The target is the endoribonuclease YbeY from Candidatus Nitrosacidococcus.

Target sequence: MKVTTHVQYTIPNAKNFPSKLDFKLWVKTTLADHLKNTQVTIRIVHAQEMEDLNWRYRGKKGTTNILSFPISDTLSIASYKIPLGDLIICAPVVAREALEQNKDEKAHWAHLTIHGVLHLLGFDHQYEDEAQYMEAKEIAILEQLGYSHPYEINSE

Starting binder sequence: MSLEERVEEIEEKFVKSGKDIEVLKELIKEHLSKIPKSDYDEFMKLGFKKFKGFISTVLQAFDEVR

Structure prediction before any mutation:
Amino acid sequence: MKVTTHVQYTIPNAKNFPSKLDFKLWVKTTLADHLKNTQVTIRIVHAQEMEDLNWRYRGKKGTTNILSFPISDTLSIASYKIPLGDLIICAPVVAREALEQNKDEKAHWAHLTIHGVLHLLGFDHQYEDEAQYMEAKEIAILEQLGYSHPYEINSE
Amino acid sequence: MSLEERVEEIEEKFVKSGKDIEVLKELIKEHLSKIPKSDYDEFMKLGFKKFKGFISTVLQAFDEVR
């Protein structure tokens, strides 16, 4: 099985963000062996572009950390790479949230990426049961990758 | 050629390529060179509608033209 991860850095100085290899590992681990010949595109944006997209496609003012755009019709593509969809991640919001939550920034990137891929797979957290199930999957994947539990904070 | 006809032509060639996102990006860029900038917002909107799982590729094509 092949997972193709495309990463678009739209902000200068990409050294401050996870590498393409980081994103590829996070996406592959989340997908495991669920899908054959899957592709995901991750676009890393600044606040202005995220604000525009959030308004245009969600009707909400301001920025957010991540938007996910799953493909709506996959039947016609069964014989090709299965495009799961797009993740749009706002780098300054990720950095701010990691700082505010006293979290390692790279771990926060990983958590949001895993979360987004689960949404592209059709997982939802609208109901409490689904949210707890999704959270458990996120924790398990993060632990497999060697990251600390996302809902624990360093005690000092 | 209408903007809708352009997007339909792009889709046909994109599917023929095996949904290669580099092909999609280059096709969009080619058509952007043939329309006035006042049409860019409408063309982007049509592209988003036609290429729903590839919004980031559509956006990247516009980035590279601007």
């Amino acid at each position: 099985m092949k997972v193709t991860t495309h990463v678009q850095y739209t902000i200068p100085n990409a050294k401050n963000f996870p590498s393409k290899l980081d994103f590829k590992l996070w996406v592959k681990t989340t997908l495991a062996d669920h899908l054959k010949n899957t592709q995901v595109t991750i676009r890393i944006v600044h606040a202005q572009e995220m604000e525009d997209l959030n308004w245009r496609y969600r009707g909400k003012k301001g920025t957010t950390n991540i938007l996910s755009f799953p493909i709506s019709d996959t039947l016609s593509i069964a014989s090709y790479k299965i495009p799961l969809g797009d993740l749009i991640i706002c780098a300054p919001v990720v950095a701010r949230e990691a700082l505010e939550q006293n979290k390692d920034e790279k771990a926060h990137w990983a958590h949001l990426t895993i979360h987004g891929v689960l949404h592209l797979l059709g997982f939802d957290h609208q109901y409490e049961d689904e949210a707890q199930y999704m959270e458990a999957k996120e924790i398990a994947i993060l632990e497999q990758l060697g990251y600390s539990h996302p809902y624990e904070i360093n005690s000092e | 050629m209408s903007l809708e006809e352009r997007v339909e032509e792009i889709e046909e060639k994109f599917v023929k390529s095996g949904k290669d996102i580099e092909v999609l990006k280059e096709l969009i860029k080619e058509h952007l060179s043939k329309i006035p900038k006042s049409d860019y917002d409408e063309f982007m909107k049509l592209g988003f509608k036609k290429f729903k799982g590839f919004i980031s590729t559509v956006l990247q094509a516009f980035d590279e033209v601007r």

All structures and binding outcomes described here are computed predictions, not measurements.

Round 1 makes F48D, and predicted binding by this variant trails far behind that of the starting design. Phe48, in the binder's third helix, packs against the target's Arg56 and Tyr57. With aspartate there, the complex has no reliable placement. An acid might seem a good partner for arginine, but the result suggests that this patch needs a broad nonpolar surface, which a short, charged side chain cannot supply.

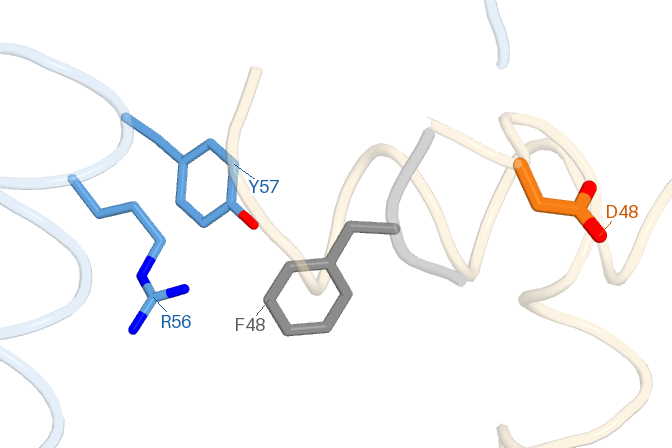
F48D laid onto the starting pose beside target Arg56 and Tyr57, with the old side chain gray, the new one orange and target residues blue. In every panel, a dashed line is a polar contact in that particular model; the description keeps to bonds found in a majority of the models.

Round 2 makes P36S, which leaves the predicted association with the target about where it was. Position 36 lies in a binder loop, and neither proline nor serine keeps a steady contact with the target. The starting design remains the current lead.

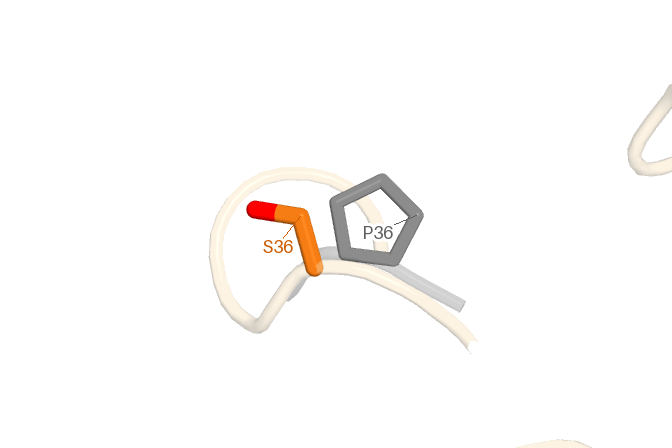
P36S, with no target residue near enough to be drawn.

Round 3 makes I21N, under which modelled binding is essentially unaffected. Ile21, in the second helix, packs on the target's His6 and Gln39. Asparagine gives up that packing and hydrogen-bonds to Gln39, while the binder's Ser56 loses its packing on target Asp86. This polar patch seems to accept either kind of contact. The substitution is not kept.

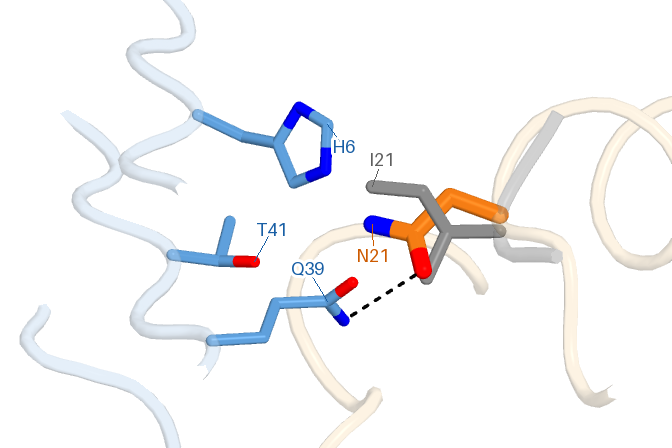
I21N with target His6, Gln39 and Thr41.

Round 4 makes I55K, and the variant's predicted binding falls far short of the current lead's. Ile55, in the fourth helix, packs on the target's Phe69, and its backbone hydrogen-bonds to target Asp86. The lysine variant cannot be placed with confidence. Burying a charge against an aromatic ring is probably too costly, even with an aspartate nearby.

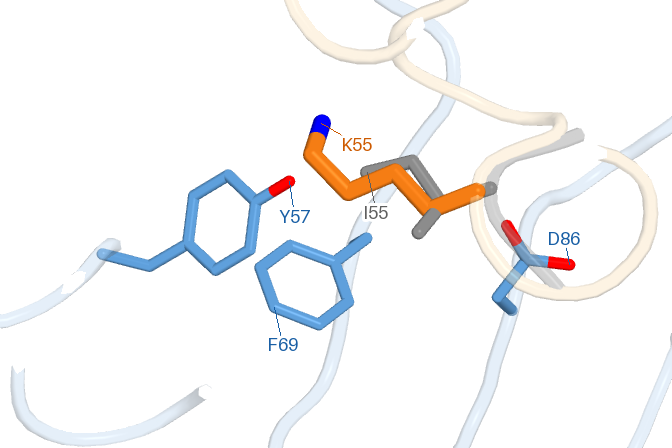
I55K with target Tyr57, Phe69 and Asp86.

Round 5 makes I28V+M44Q+F54L, and relative to the current lead the predicted association is stronger. Position 28 has no steady target contact before or after. Gln44, in the third helix, just reaches the target's Arg56, where methionine had no steady partner. Leu54, in the loop before the fourth helix, keeps phenylalanine's packing on target Ile71 and Pro83 and adds a backbone hydrogen bond to Asp86. The neighbouring Gly53 also gains a main-chain hydrogen bond with Asp86. The smaller side chain may let this loop settle closer, although no substitution can be credited alone. The variant becomes the current lead.

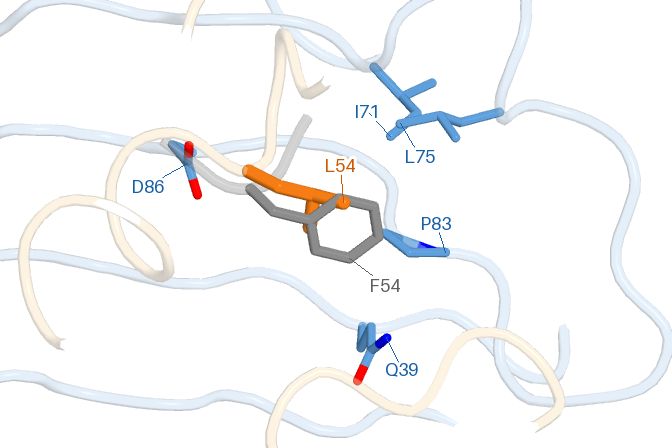
F54L with target Gln39, Ile71, Leu75, Pro83 and Asp86.

Round 6 makes I10V+E11K+K19F+K50Q, under which computed binding is better. In the first helix, position 10 stays out of steady contact, while Lys11 packs on the target's Leu75, which glutamate only grazed. In the following loop, Lys19 had hydrogen-bonded to the Leu75 backbone and packed on target Ile77, whereas Phe19 packs on Ile77 and Pro83. Gln50, in the third helix, brushes target Ser72 and Leu75, where lysine brushed Leu75. Added nonpolar contact with this hydrophobic stretch is a plausible source of the gain. All four substitutions are carried forward.

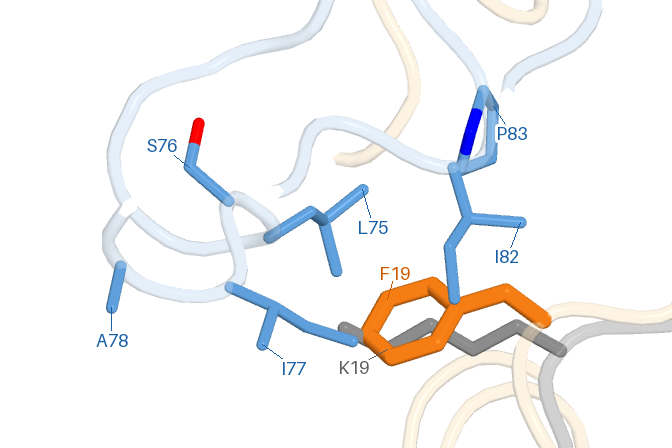
K19F with target Leu75, Ser76, Ile77, Ala78, Ile82 and Pro83.

Round 7 makes D41L+K52L+L54F+Q60H, and expected binding by the variant is far below that of the current lead. In the lead, Asp41 forms a salt bridge with the target's Arg56, Lys52 packs on Phe69, and Gln60 packs on and hydrogen-bonds to Gln8. Leu54 holds the contacts described above. The variant has no dependable pose. Leucine cannot make the salt bridge, but the damage cannot be assigned to one change, and Phe54 was compatible with the starting complex.

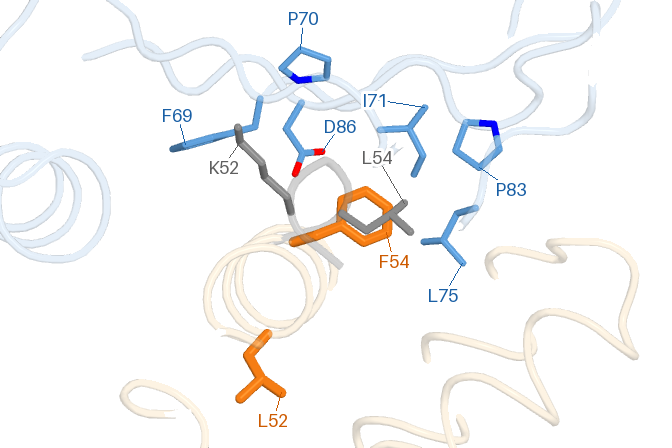
L54F and K52L laid onto the lead's pose, with target Phe69, Pro70, Ile71, Leu75, Pro83 and Asp86.

Round 8 makes K11S+I21L+F48V, which greatly weakens the predicted association. Beforehand, Lys11 packs on the target's Leu75, Ile21 on His6, and Phe48 on Tyr57 and Phe69. Afterwards no convincing complex emerges. Position 48 is the likeliest cause given round 1, since valine is nonpolar but may be too short to reach both rings.

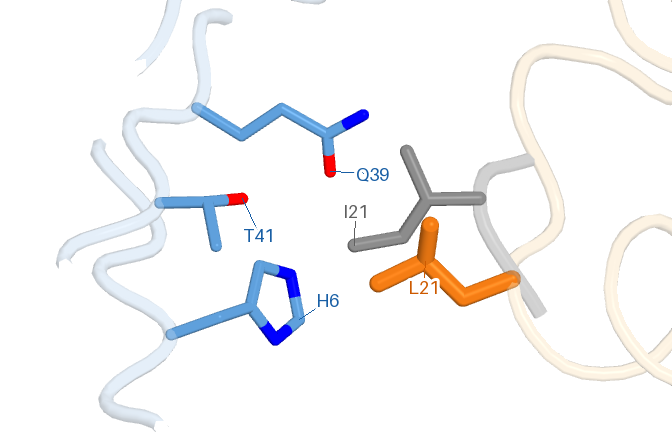
I21L laid onto the lead's pose, with target His6, Gln39 and Thr41.

Round 9 makes Q50W, under which predicted binding is about the same. Gln50 makes only glancing contact with the target's Ser72 and Leu75, and tryptophan merely skims Ser72. Elsewhere, the binder's Ile21 gains packing on Gln39 and its Lys52 loses packing on Phe69. The large ring apparently finds little to bury itself against, and Gln50 stays.

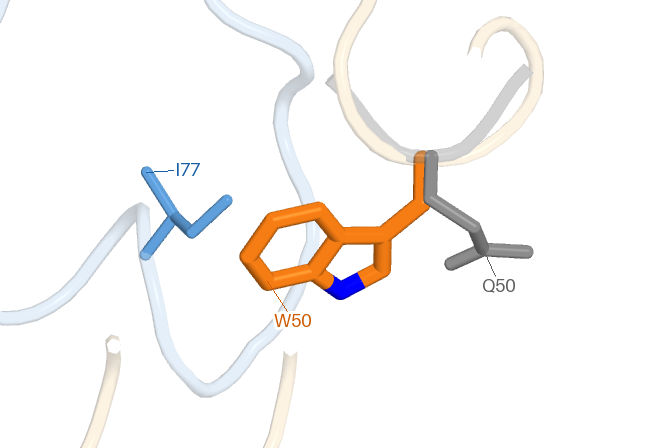
Q50W with target Ile77.

Round 10 makes G47L, and the variant's modelled binding surpasses that of the current lead. Neither residue at this third-helix position contacts the target steadily, so direct contact does not explain the gain. The nearby Lys45 does begin to pack on the target's Arg56. Leucine favors helix formation much more than glycine, so it may steady the helix that carries Asp41, Gln44, Lys45 and Phe48. This variant is the new current lead.

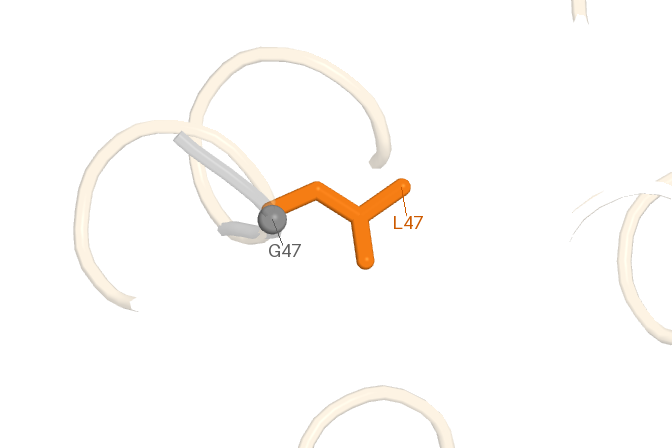
G47L, with no target residue within drawing distance.

Round 11 makes K45E, which weakens the computed association relative to the current lead. Lys45 packs on the target's Arg56, and glutamate turns that contact into a salt bridge. However, the binder's Asp41 loses its own salt bridge to Arg56, and Gln44 loses a hydrogen bond to target Tyr57. Phe48 gains packing on Arg56, and Phe19 shifts from target Ile77 to Ala78. The new acid seems to compete for an arginine that already has a partner, disturbing the surrounding contacts.

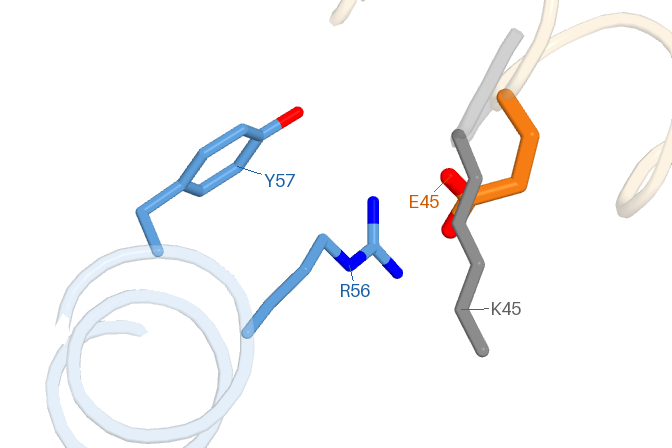
K45E with target Arg56 and Tyr57.

Round 12 makes F19P+F48L+K52R+S56G, under which binding is predicted to be far worse. Pro19 keeps the target's Ile77 but loses Leu75, both of which Phe19 covers in the lead. Leu48 gives up packing on Tyr57 and Phe69, making only a backbone hydrogen bond to Tyr57. Arg52 packs on Phe69, which lysine only grazed, but brings its charge close to target Arg58. Gly56 retains serine's backbone hydrogen bonds to Gln8 and Asp86, yet loses the side-chain bond to Asp86 and the packing on Thr41, Arg43 and Asp86. The binder's Asp41 salt bridge and the bond from Gln44 to Tyr57 also disappear. Several losses probably add up.

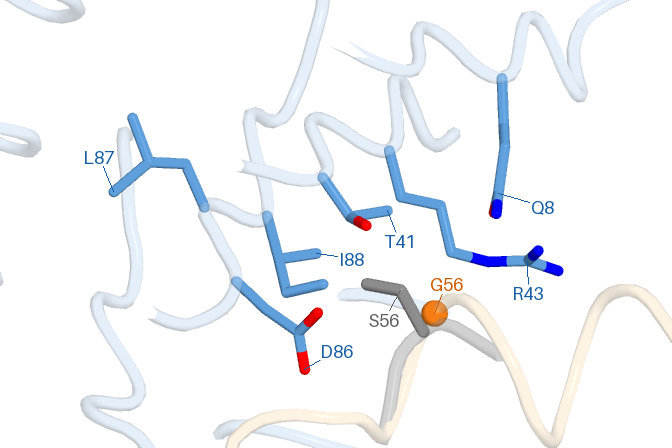
S56G with target Gln8, Thr41, Arg43, Asp86, Leu87 and Ile88.

Round 13 makes Q44E+K52L+I55L+Q60E, and predicted binding by the variant trails that of the current lead. In the lead, Gln44 hydrogen-bonds to the target's Arg56 and Tyr57 and packs on Tyr57, while glutamate scarcely reaches Arg56. Leu52 gains packing on Tyr57 and Phe69, but Leu55 loses isoleucine's contact with Tyr57. Glu60 preserves the contacts with Gln8. The binder's Phe48 moves from Phe69 to Arg56, and Asp41 and Lys45 both lose hold of Arg56. As in round 11, an added acid near that arginine accompanies loss of the existing salt bridge.

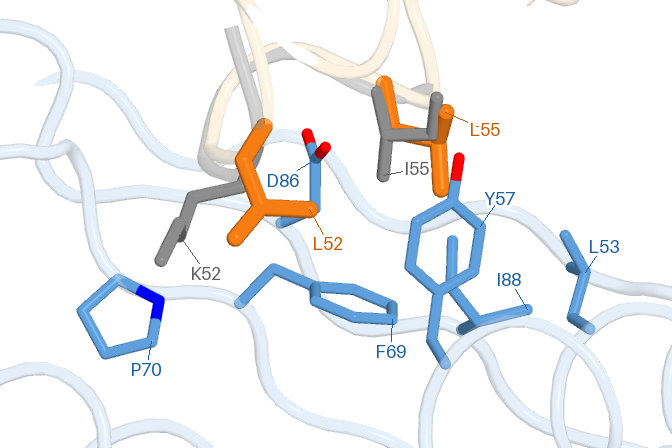
I55L and K52L with target Leu53, Tyr57, Phe69, Pro70, Asp86 and Ile88.

Round 14 makes D41E+Q50E+L54H, which leaves the modelled association much weaker than the current lead's. Glu41 has no steady contact, so the salt bridge to the target's Arg56 is gone despite the conserved charge. Glu50, like glutamine, stays at the fringe. His54 keeps Pro83 and bonds to Asp86 through its backbone, but no longer packs on Ile71. The binder's Phe19 also loses Leu75, Gln44 its bond to Tyr57, and Lys45 its packing on Arg56, which Phe48 picks up. Side-chain length at 41 and nonpolar character at 54 may both matter.

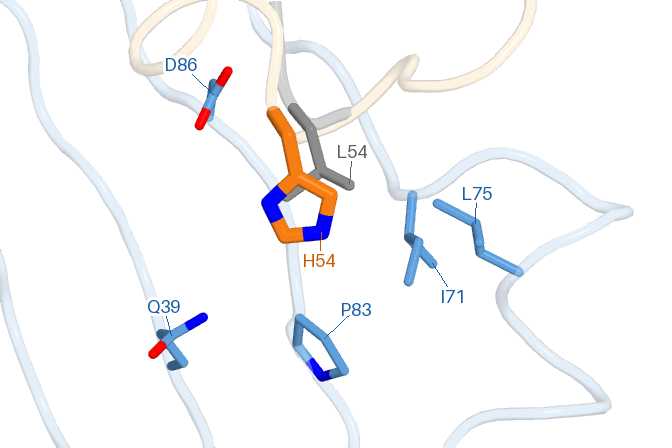
L54H with target Gln39, Ile71, Leu75, Pro83 and Asp86.

Round 15 makes K52F+L54K+S56Y, under which expected binding is much worse. In the lead, Lys52 is only lightly engaged, Leu54 packs on the target's Ile71 and Pro83, and Ser56 sits among Gln8, Thr41, Arg43 and Asp86. The variant finds no trustworthy pose. Tyrosine is probably too large for serine's place, and lysine puts a charge on a hydrophobic patch, so either could be responsible.

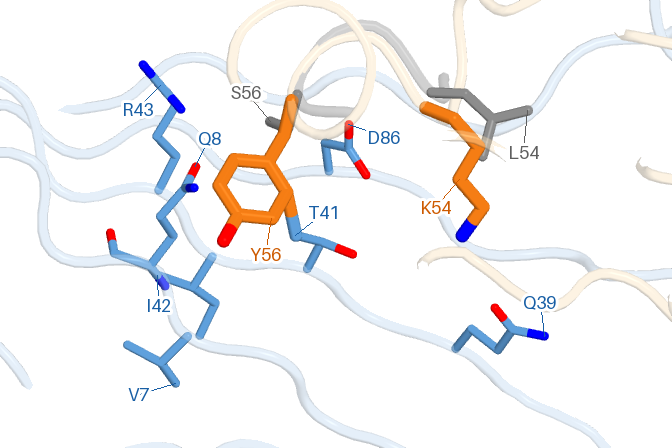
S56Y and L54K with target Val7, Gln8, Gln39, Thr41, Ile42, Arg43 and Asp86.

Round 16 makes G53L, and the variant's computed binding lags far behind the current lead's. The binder's Gly53 shares a main-chain hydrogen bond with the target's Asp86, and with leucine there the complex is no longer confidently placed. Glycine probably allows a close approach or a loop conformation that leucine prevents. The same exchange helped at position 47, but that site is helical and has no steady target contact.

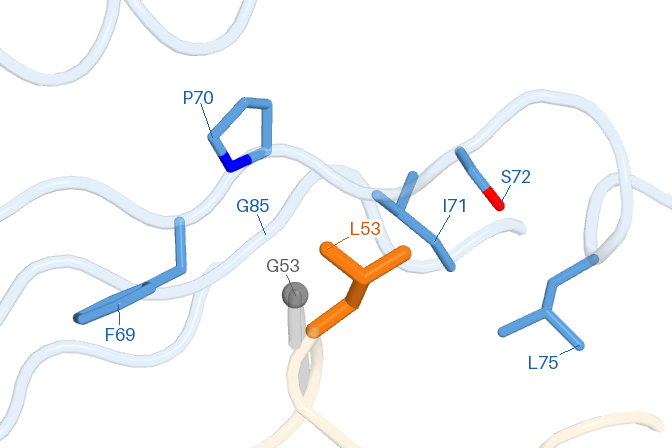
G53L with target Phe69, Pro70, Ile71, Ser72, Leu75 and Gly85.

Round 17 makes F19W+F48W+L54M+Q60R, which weakens the predicted association relative to the current lead. Trp19 keeps the target's Ile77 but exchanges Leu75 for Ser79. Trp48 still packs on Tyr57 and Phe69, and Met54 on Ile71 and Pro83. Arg60 packs on Gln8 but loses glutamine's hydrogen bond and lies near the like-charged target Arg43. The binder's Lys45 also loses Arg56. Retained hydrophobic packing may limit the damage, while repulsion at position 60 is one plausible cost.

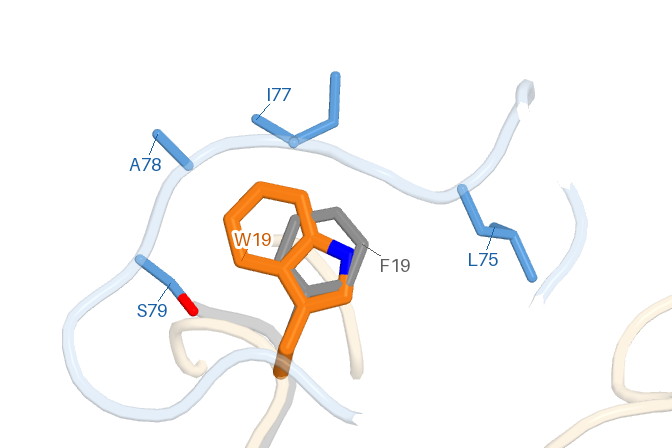
F19W with target Leu75, Ile77, Ala78 and Ser79.

Round 18 makes F48L+S56Q+L59D, under which predicted binding is far worse. In the lead, Phe48 covers the target's Tyr57 and Phe69, Ser56 bonds to Gln8 and Asp86, and Leu59, in the fourth helix, packs on target Arg43 and Leu53. No credible pose survives. The smaller residue at 48, the larger one at 56 and the charge at 59 could each contribute.

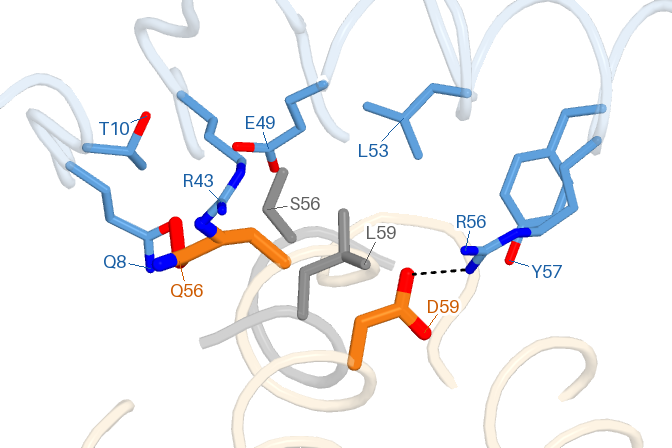
S56Q and L59D with target Gln8, Thr10, Arg43, Glu49, Leu53, Arg56 and Tyr57.

The best design overall is the one from round 10, carrying I10V+E11K+K19F+I28V+M44Q+G47L+K50Q+F54L. Its predicted binding is far better than the starting design's, and its interface is modelled with confidence.

Final binder sequence: MSLEERVEEVKEKFVKSGFDIEVLKELVKEHLSKIPKSDYDEFQKLLFKQFKGLISTVLQAFDEVR

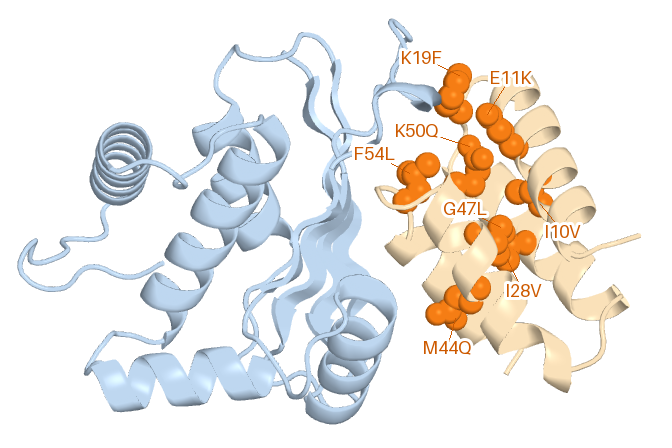
The whole final complex, with the target pale blue, the binder pale orange and side chains that differ from the start shown as orange spheres.

The predictions favor a binder that covers the target's Tyr57 and Phe69 with an aromatic residue at 48 and a branched hydrophobic one at 55, here phenylalanine and isoleucine. They also favor glycine at 53, whose backbone meets target Asp86. These three positions have the firmest evidence, because a single substitution at each was very damaging. Combined substitutions point to leucine at 54 against target Ile71 and Pro83, a small hydrogen-bonding serine at 56, leucine at 59 against target Arg43 and Leu53, and phenylalanine at 19 against target Leu75 and Ile77.

Around this core, the favored arrangement has the binder's Asp41, Gln44 and Lys45 engaging target Arg56 and Tyr57, with helix-forming leucine at 47. Binder Gln60 meets target Gln8, and binder Asp63, never varied, forms a salt bridge with target Arg43. Positions 21, 36 and 50 each tolerate the single substitution tested there. The predictions argue against charges on the hydrophobic patches, smaller side chains at 48, bulk at 53 or 56, extra acids competing for target Arg56, and, more tentatively, positive charge near target Arg43.